Interviewer: The target is an HIT domain-containing protein from Pseudomonadota: MPACPLCDTPGGTILWQDDFCRVVLADEPDYPGFLRVILAAHVKEMSDLAPADQQRLLQVVLATEAALREVVAPHKVNLASLGNLVPHLHWHVIPRFTDDPHFPNAVWGVRQRDTPRAAAPDLDARLGAALRRRLGRAQETE

The starting nanobody, numbered sequentially along its chain, is: EVQLVESGGGVVQPGGSLRLSCVASRIDLEFIIMAWYRQTPGNQRDWLATIDVDGNTEYADSVKGRFTVSRDNAKNTVYLQMNSLRPEDTALYYCRDALGFYWGQGTLVTVSS

Structure prediction before any mutation:
């Protein structure tokens, strides 16, 4: 049936990757620093993973949140695993500011304001470095 | 594979109008919140409008009153009606789903005298 965009493409700019999962910077113009942790295998639900793999994926999610807090210093981080449109395990890791377009709503909720936020030019590099310090080098070739 | 294809761009004089279309294939837009963005050279893509599954709409201040987003689920299409166009509306126009998994390739609108 329809191809899975997370199987067929990286799902964003890869900042860190190993055999199990990857951390990408999503193409979200309204939210610079919007990250996704994407499982390599096409698995629908967290409970379809063995307990050790559930723990491993969540450890990457939490390392990703820590990297985001270090580099971007948001007011809050939102963590969400959805998948209604793309049933391939991924976690959104989202930097929130009190003046962002949707605050206090979820980023998929009702917009509250039109306040563009520019991305710093070196955001990719700084996030990648912070991730490598926390997760180590795996199959990275930079 | 899922595709979103924008069309209807072109060259128009200031004060003119254009209607953009975003046609989806291999995905049913009936259940999807859709949005329009635009991009000028050297800049980030800017949000313009969103339309939810019930037809409720939101607009950026810069286009409110001039642009109207609508949907036709029977044709699996979302539209952007652009009126009172100005040179600063010149941009590449994109549609996407609200979750950001699918982007169109864009249609160029040029507003010049």
């Amino acid at each position: 049936m329809p191809a899975c965009p997370l199987c067929d493409t990286p799902g964003g700019t890869i900042l860190w990757q190993d055999d199990f999962c990857r951390v990408v910077l999503a193409d979200e113009p309204d939210y610079p620093g919007f990250l996704r942790v994407i499982l390599a295998a096409h698995v629908k639900e967290m409970s379809d993973l063995a307990p050790a793999d559930q723990q491993r994926l969540l450890q990457v999610v939490l390392a990703t949140e820590a990297a985001l807090r270090e580099v971007v210093a948001p007011h809050k981080v939102n963590l969400a695993s959805l998948g209604n449109l793309v049933p391939h395990l991924h976690w959104h890791v989202i930097p929130r500011f009190t003046d962002d377009p949707h605050f206090p709503n979820a980023v998929w909720g009702v917009r509250q304001r039109d306040t563009p936020r520019a991305a710093a030019p070196d955001l990719d590099a700084r996030l990648g470095a912070a991730l490598r310090r926390r997760l180590g080098r795996a199959q990275e070739t930079e | 594979e899922v595709q979103l294809v924008e069309s209807g761009g072109g060259v128009v004089q200031p004060g003119g109008s254009l209607r953009l279309s975003c046609v989806a294939s291999r995905i049913d837009l009936e259940f999807i919140i859709m949005a329009w963005y635009r991009q000028t050279p050297g800049n980030q893509r800017d949000w313009l409008a969103t339309i939810d599954v019930d037809g409720n709409t939101e607009y950026a201040d810069s286009v409110k009153g001039r642009f109207t987003v609508s949907r036709d689920n029977a044709k699996n299409t979302v539209y952007l009606q652009m009126n009172s166009l100005r040179p600063e509306d010149t941009a590449l126009y994109y549609c996407r789903d609200a979750l950001g998994f699918y982007w169109g390739q864009g249609t160029l609108v040029t507003v010049s005298s």

Designer: All structures and binding effects here are computed predictions, not measurements.

Interviewer: The first variant puts tyrosine in place of Phe101 and glutamine in place of Tyr102, in the binder's CDR3 loop. What happens?

Designer: Phe101 rests against the target's Leu6, Arg36, Val86 and His90, and Tyr102 against its Pro5 and Leu85. Predicted affinity decreases sharply. No reliable binding arrangement emerges. Added polarity may suit this largely nonpolar patch poorly, but either substitution could be responsible.

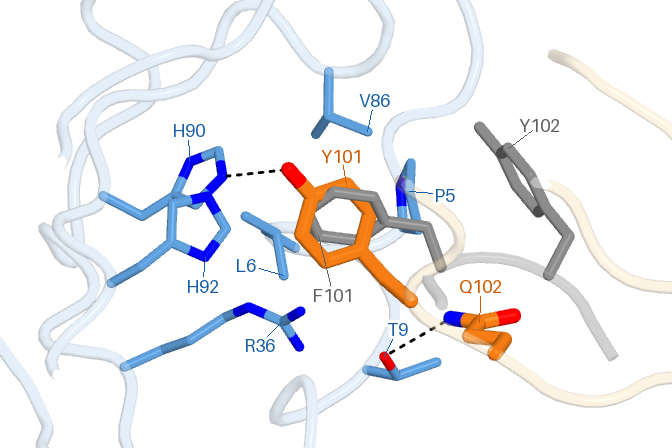
Tyrosine at 101 and glutamine at 102 near target Pro5, Leu6, Arg36, Val86 and His90, with old side chains gray, new ones orange and target residues blue. Each close-up shows one of several predicted models, with close polar atoms joined by dashes; the text follows the consensus of the predictions, so the two can differ.

Interviewer: What about asparagine in place of Ala98 and alanine in place of Leu99?

Designer: In CDR3, Ala98 grazes target Trp108, while Leu99 packs against target Leu85 and Trp108 and hydrogen-bonds through its backbone to Arg36. Predicted affinity increases, making this the best design so far. Asn98 still only grazes Trp108, and Ala99 keeps the hydrogen bond but loses the packing, so the contacts don't explain the gain.

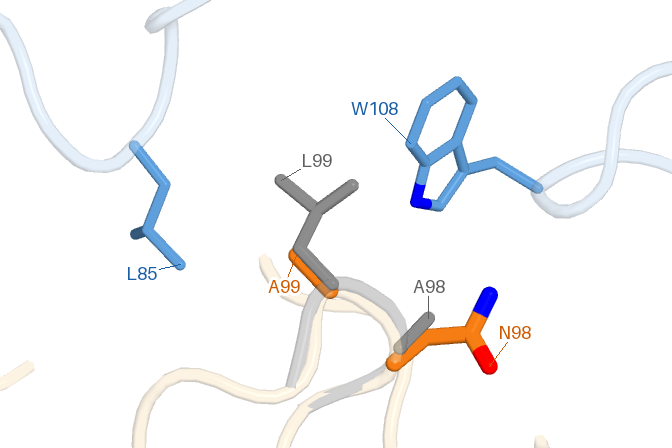
Asparagine at 98 and alanine at 99, with target Leu85 and Trp108.

Interviewer: Building on that, glutamate in place of Asp97?

Designer: This CDR3 aspartate lies against target Leu85. Predicted affinity decreases, so it stays. Glutamate keeps both the charge and the contact; perhaps its extra methylene fits less comfortably.

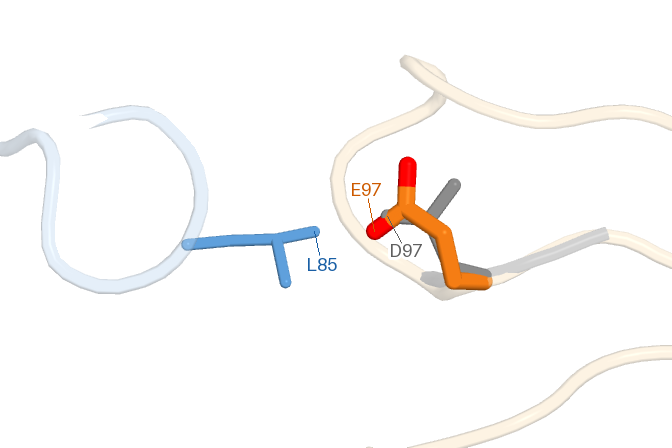
Glutamate at 97 beside target Leu85.

Interviewer: And methionine in place of Tyr102?

Designer: The tyrosine covers target Pro5 and Leu85. The result is a large decrease in predicted affinity. Methionine makes no lasting contact, and a new hydrogen bond from binder Trp103 to the backbone of target Asp27 doesn't compensate. Hydrophobicity alone seems insufficient; a flat ring probably sits better against proline.

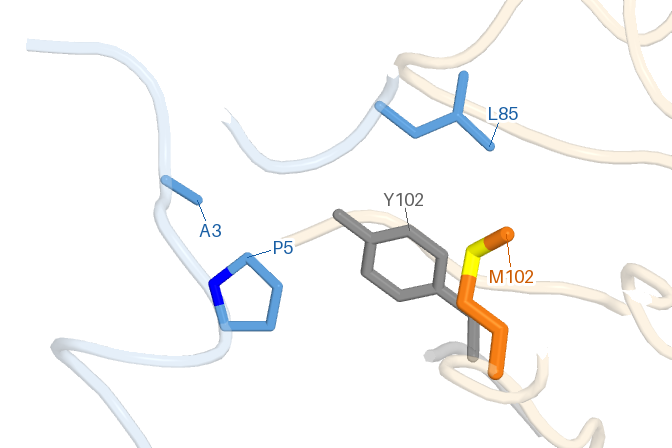
Methionine at 102, with target Ala3, Pro5 and Leu85.

Interviewer: How about leucine in place of Tyr59, with lysine in place of Tyr102?

Designer: Tyr59, in CDR2, has no stable target contact, whereas Tyr102 has its ring on target Pro5 and Leu85. Predicted affinity decreases steeply, and the binder finds no dependable position. Given the methionine result, losing that ring is the likelier cause, though Leu59 may contribute.

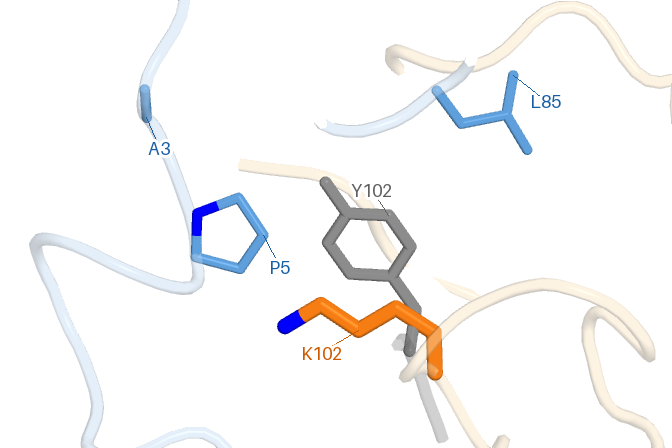
Lysine at 102, with target Ala3, Pro5 and Leu85.

Interviewer: Take isoleucine in place of Glu58, asparagine in place of Arg96, tryptophan in place of Asp97 and histidine in place of Gly100.

Designer: Glu58, in CDR2, touches target Val110 and Arg111, hydrogen-bonding to the latter's backbone. In CDR3, Arg96 forms a salt bridge with target Glu28, which Gly100 brushes, and Asp97 meets target Leu85. Here predicted affinity decreases greatly. Ile58 packs against target Arg111 and Arg113, and Trp97 and His100 keep their predecessors' partners, but the hydrogen bond and salt bridge vanish. Those losses plausibly outweigh the extra packing gained elsewhere.

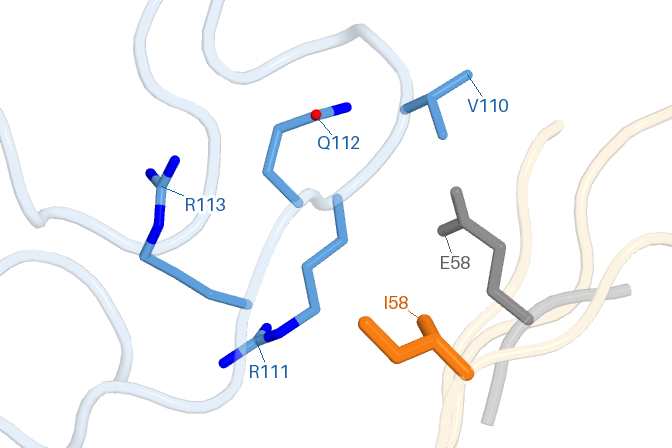
Isoleucine at 58, with target Val110, Arg111 and Arg113.

Interviewer: What comes of asparagine in place of Phe101 and glutamate in place of Tyr102?

Designer: Between them, these rings contact target Pro5, Leu6, Arg36, Leu85, Val86 and His90. A steep decrease in predicted affinity follows, with no credible docking. Smaller polar groups probably cannot replace that much nonpolar surface.

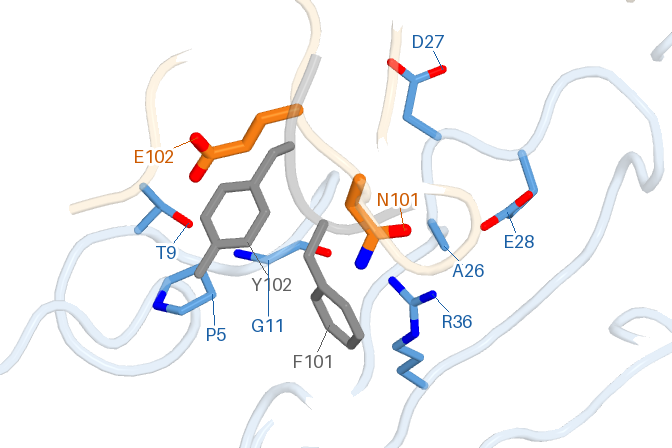
Asparagine at 101 and glutamate at 102, overlaid on the earlier design's pose near target Pro5, Asp27, Glu28 and Arg36.

Interviewer: And valine in place of Asn98?

Designer: The asparagine only skims target Trp108. Predicted affinity is essentially unchanged, so Asn98 remains. Valine packs against Trp108 and makes a backbone hydrogen bond to it, and some packing appears elsewhere. However, binder Ala99 loses its bond to target Arg36, and Phe101 loses target His90. Gains and losses seem to cancel.

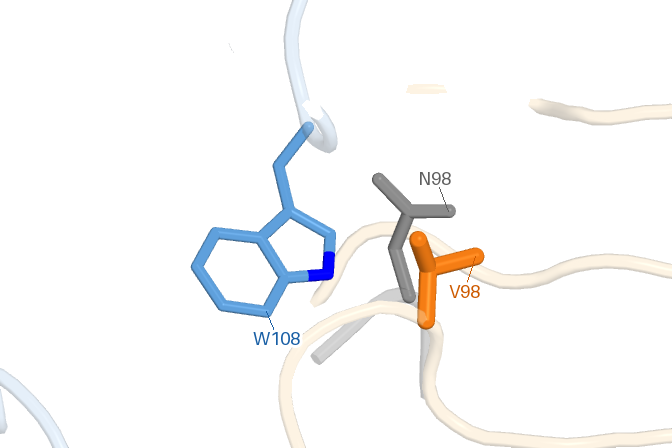
Valine at 98 beside target Trp108.

Interviewer: What does tyrosine in place of Ala99 do?

Designer: Alanine offers just its backbone hydrogen bond to target Arg36. With tyrosine, predicted affinity increases, and this becomes the best design so far. The bond persists while the ring packs against target Leu85 and Trp108, probably burying more nonpolar surface. Leucine reached those residues too, so the benefit may depend on the ring's shape.

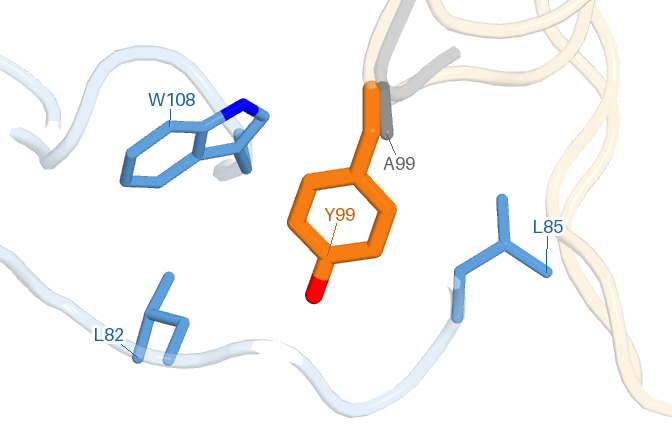
Tyrosine at 99, with target Leu82, Leu85 and Trp108.

Interviewer: From there, leucine in place of Arg96, asparagine in place of Asp97, leucine in place of Gly100 and valine in place of Phe101?

Designer: Arg96 pairs with target Glu28, Gly100 skims it, Asp97 touches target Leu85, and Phe101 occupies the patch around target Leu6 and Val86. Predicted affinity decreases heavily. No trustworthy complex is modelled. Removing a salt bridge and a well-packed ring could explain that, but the substitutions can't be separated.

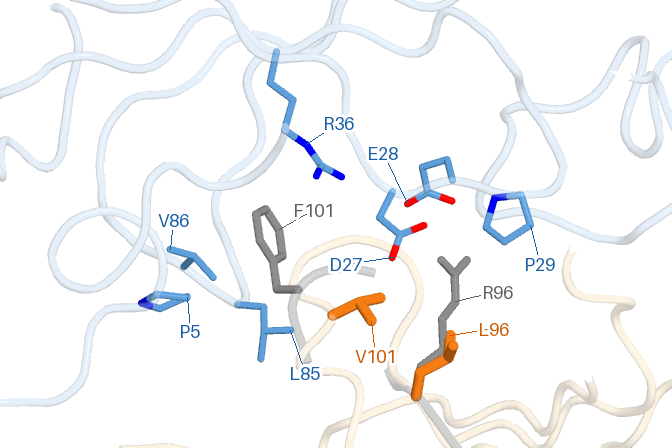
Leucine at 96 and valine at 101, overlaid on the earlier design's pose near target Pro5, Glu28, Arg36 and Val86.

Interviewer: Consider threonine in place of Asp28, histidine in place of Phe31, glutamine in place of Glu58 and isoleucine in place of Asn98.

Designer: The binder's Asp28 and Phe31, in CDR1, make no persistent contact. Glu58 touches target Val110 and bonds to the backbone of Arg111, and Asn98 brushes target Trp108. Together these bring an increase in predicted affinity, and all carry forward into the best design so far. Gln58 keeps its predecessor's contacts and adds packing against Arg111, Ile98 settles against Trp108, and the CDR1 pair still makes no steady contact. Closer packing may explain the gain, though no single substitution can be credited.

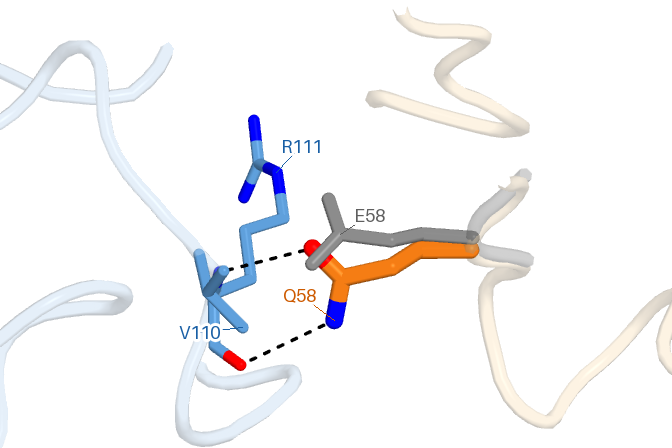
Glutamine at 58, with target Val110 and Arg111.

Interviewer: What about aspartate in place of Ile33, leucine in place of Gln58, aspartate in place of Gly100 and methionine in place of Phe101?

Designer: Ile33, in CDR1, grazes target Trp108, and Gly100 grazes target Glu28. Gln58 holds target Val110 and Arg111, while Phe101 meets target Leu6, Arg36, Val86 and His90. Predicted affinity decreases markedly. Asp33 loses contact, Leu58 loses Val110 and the hydrogen bond, and Met101 loses Val86. Asp100 puts a negative charge near Glu28, which may repel it. Despite some new contacts, binder Ile32 and Asp97 also leave target Leu85, and Tyr99's bond to Arg36 breaks, suggesting wider disruption.

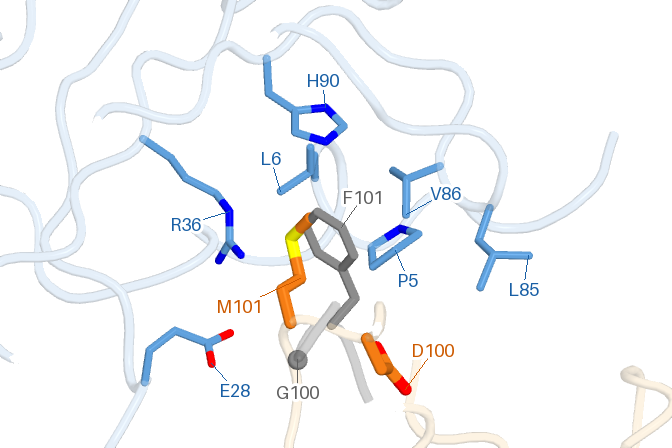
Aspartate at 100 and methionine at 101, with target Leu6, Glu28, Arg36, Val86 and His90.

Interviewer: And phenylalanine in place of Tyr99, with serine in place of Phe101?

Designer: Tyr99 contacts target Arg36, Leu85 and Trp108, and Phe101 covers the patch around target Leu6 and Val86. The decrease in predicted affinity is large. Phe99 keeps the tyrosine's contacts and adds target Leu82, but Ser101 only brushes target Pro5 and Val86, and binder Tyr102 slips off Leu85. That points toward the serine as the likelier problem.

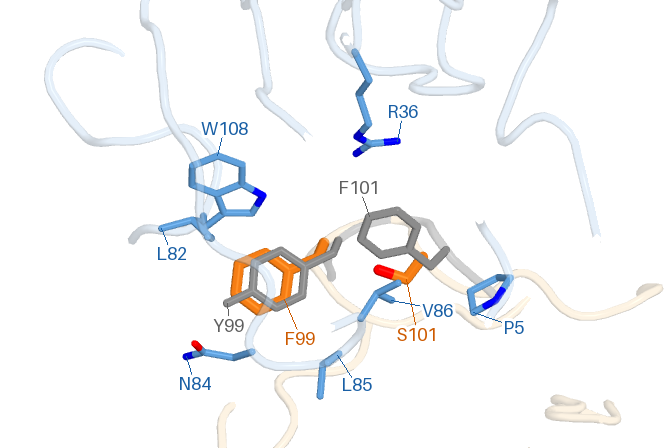
Phenylalanine at 99 and serine at 101, with target Pro5, Leu82, Leu85, Val86 and Trp108.

Interviewer: How do leucine in place of Ile33, valine in place of Tyr99, serine in place of Gly100 and proline in place of Tyr102 fare?

Designer: Ile33 and Gly100 lightly touch target Trp108 and Glu28 respectively, while both tyrosines lean on target Leu85. Predicted affinity decreases drastically, and the binder has no convincing placement. Two rings are gone, and proline's constrained backbone may also distort the loop.

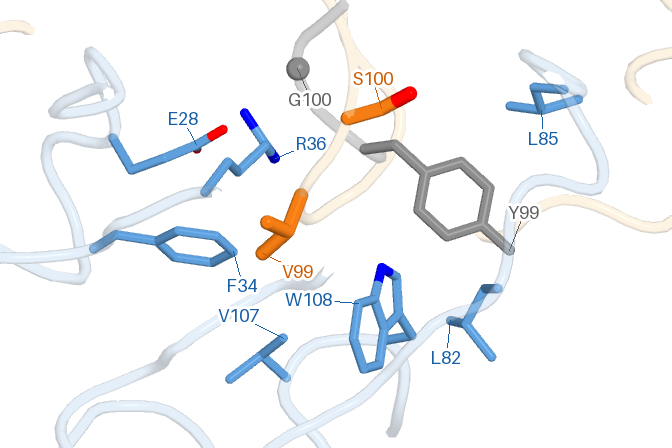
Valine at 99 and serine at 100, with target Glu28, Arg36, Leu85 and Trp108.

Interviewer: What of alanine in place of Ile98 and leucine in place of Tyr99?

Designer: Both existing residues pack against target Trp108, with Tyr99 also reaching Leu85 and Arg36. This pair decreases predicted affinity. Ala98 hardly reaches Trp108, while Leu99 keeps the tyrosine's partners. Less coverage of the tryptophan is a plausible reason, and either substitution could contribute.

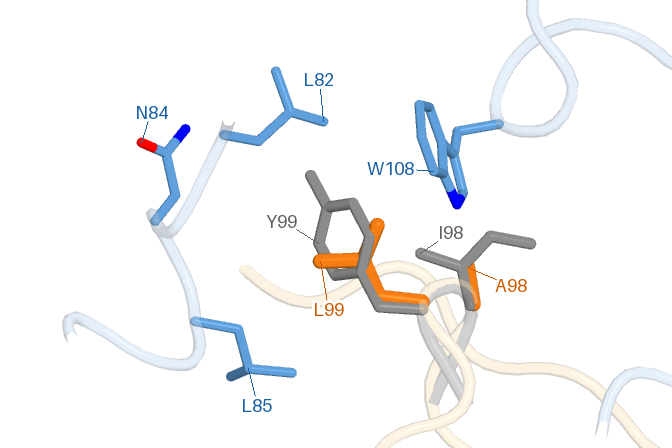
Alanine at 98 and leucine at 99, with target Leu85 and Trp108.

Interviewer: And valine in place of Ile32, glutamate in place of Gln58, glutamine in place of Ile98 and aspartate in place of Phe101?

Designer: Ile32, in CDR1, touches target Leu85, Gln58 target Val110 and Arg111, and Ile98 target Trp108. Phe101 spans target Leu6, Arg36, Val86 and His90. Predicted affinity decreases sharply. Val32 keeps its contact, and Gln98 adds a hydrogen bond to Trp108's backbone. But Glu58 retains only its hydrogen bond, Asp101 touches only Val86, and binder Tyr102 trades Leu85 for Val86. Swapping the ring for a charge is probably costly.

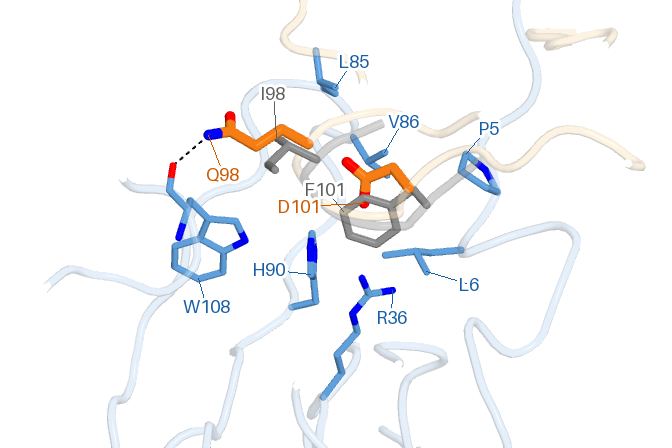
Glutamine at 98 and aspartate at 101, with target Leu6, Arg36, Val86, His90 and Trp108.

Interviewer: Which design comes out best overall?

Designer: The one with Thr28, His31, Gln58, Ile98 and Tyr99, whose predicted affinity is far above the starting design's: EVQLVESGGGVVQPGGSLRLSCVASRITLEHIIMAWYRQTPGNQRDWLATIDVDGNTQYADSVKGRFTVSRDNAKNTVYLQMNSLRPEDTALYYCRDIYGFYWGQGTLVTVSS

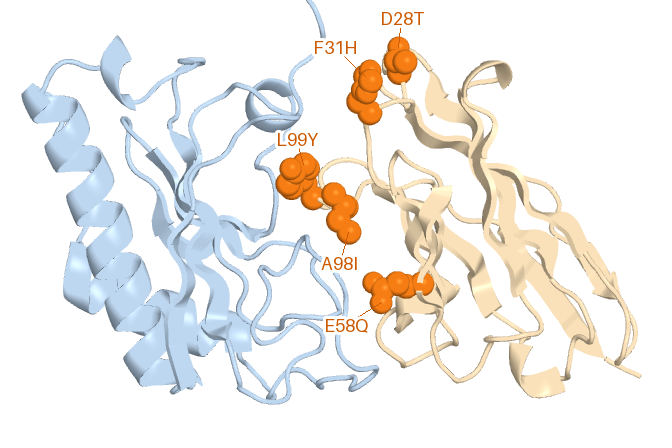
The whole final complex, with the target pale blue, the binder pale orange and side chains that differ from the start as orange spheres.

Interviewer: So what does this target want from a binder?

Designer: The predictions favor aromatic rings in CDR3: Tyr99 against target Leu85 and Trp108, Phe101 against target Leu6, Arg36, Val86 and His90, and Tyr102 against target Pro5 and Leu85. Every variant replacing Phe101 or Tyr102 fares much worse, although only methionine at 102 appears alone.

Around that core, the favored design has nonpolar Ile32 and Ile98 on target Leu85 and Trp108, positively charged Arg96 opposite target Glu28, and Gln58 hydrogen-bonding to target Arg111's backbone. Its framework residues Tyr37, Arg45 and Trp103 engage the target loop from Asp27 to Asp30, and Trp47 meets target Arg111, though none is varied here.

The predictions argue against lengthening Asp97, against giving up the rings at 101 and 102, and, less directly, against trading salt bridges or hydrogen bonds for extra hydrophobic contact.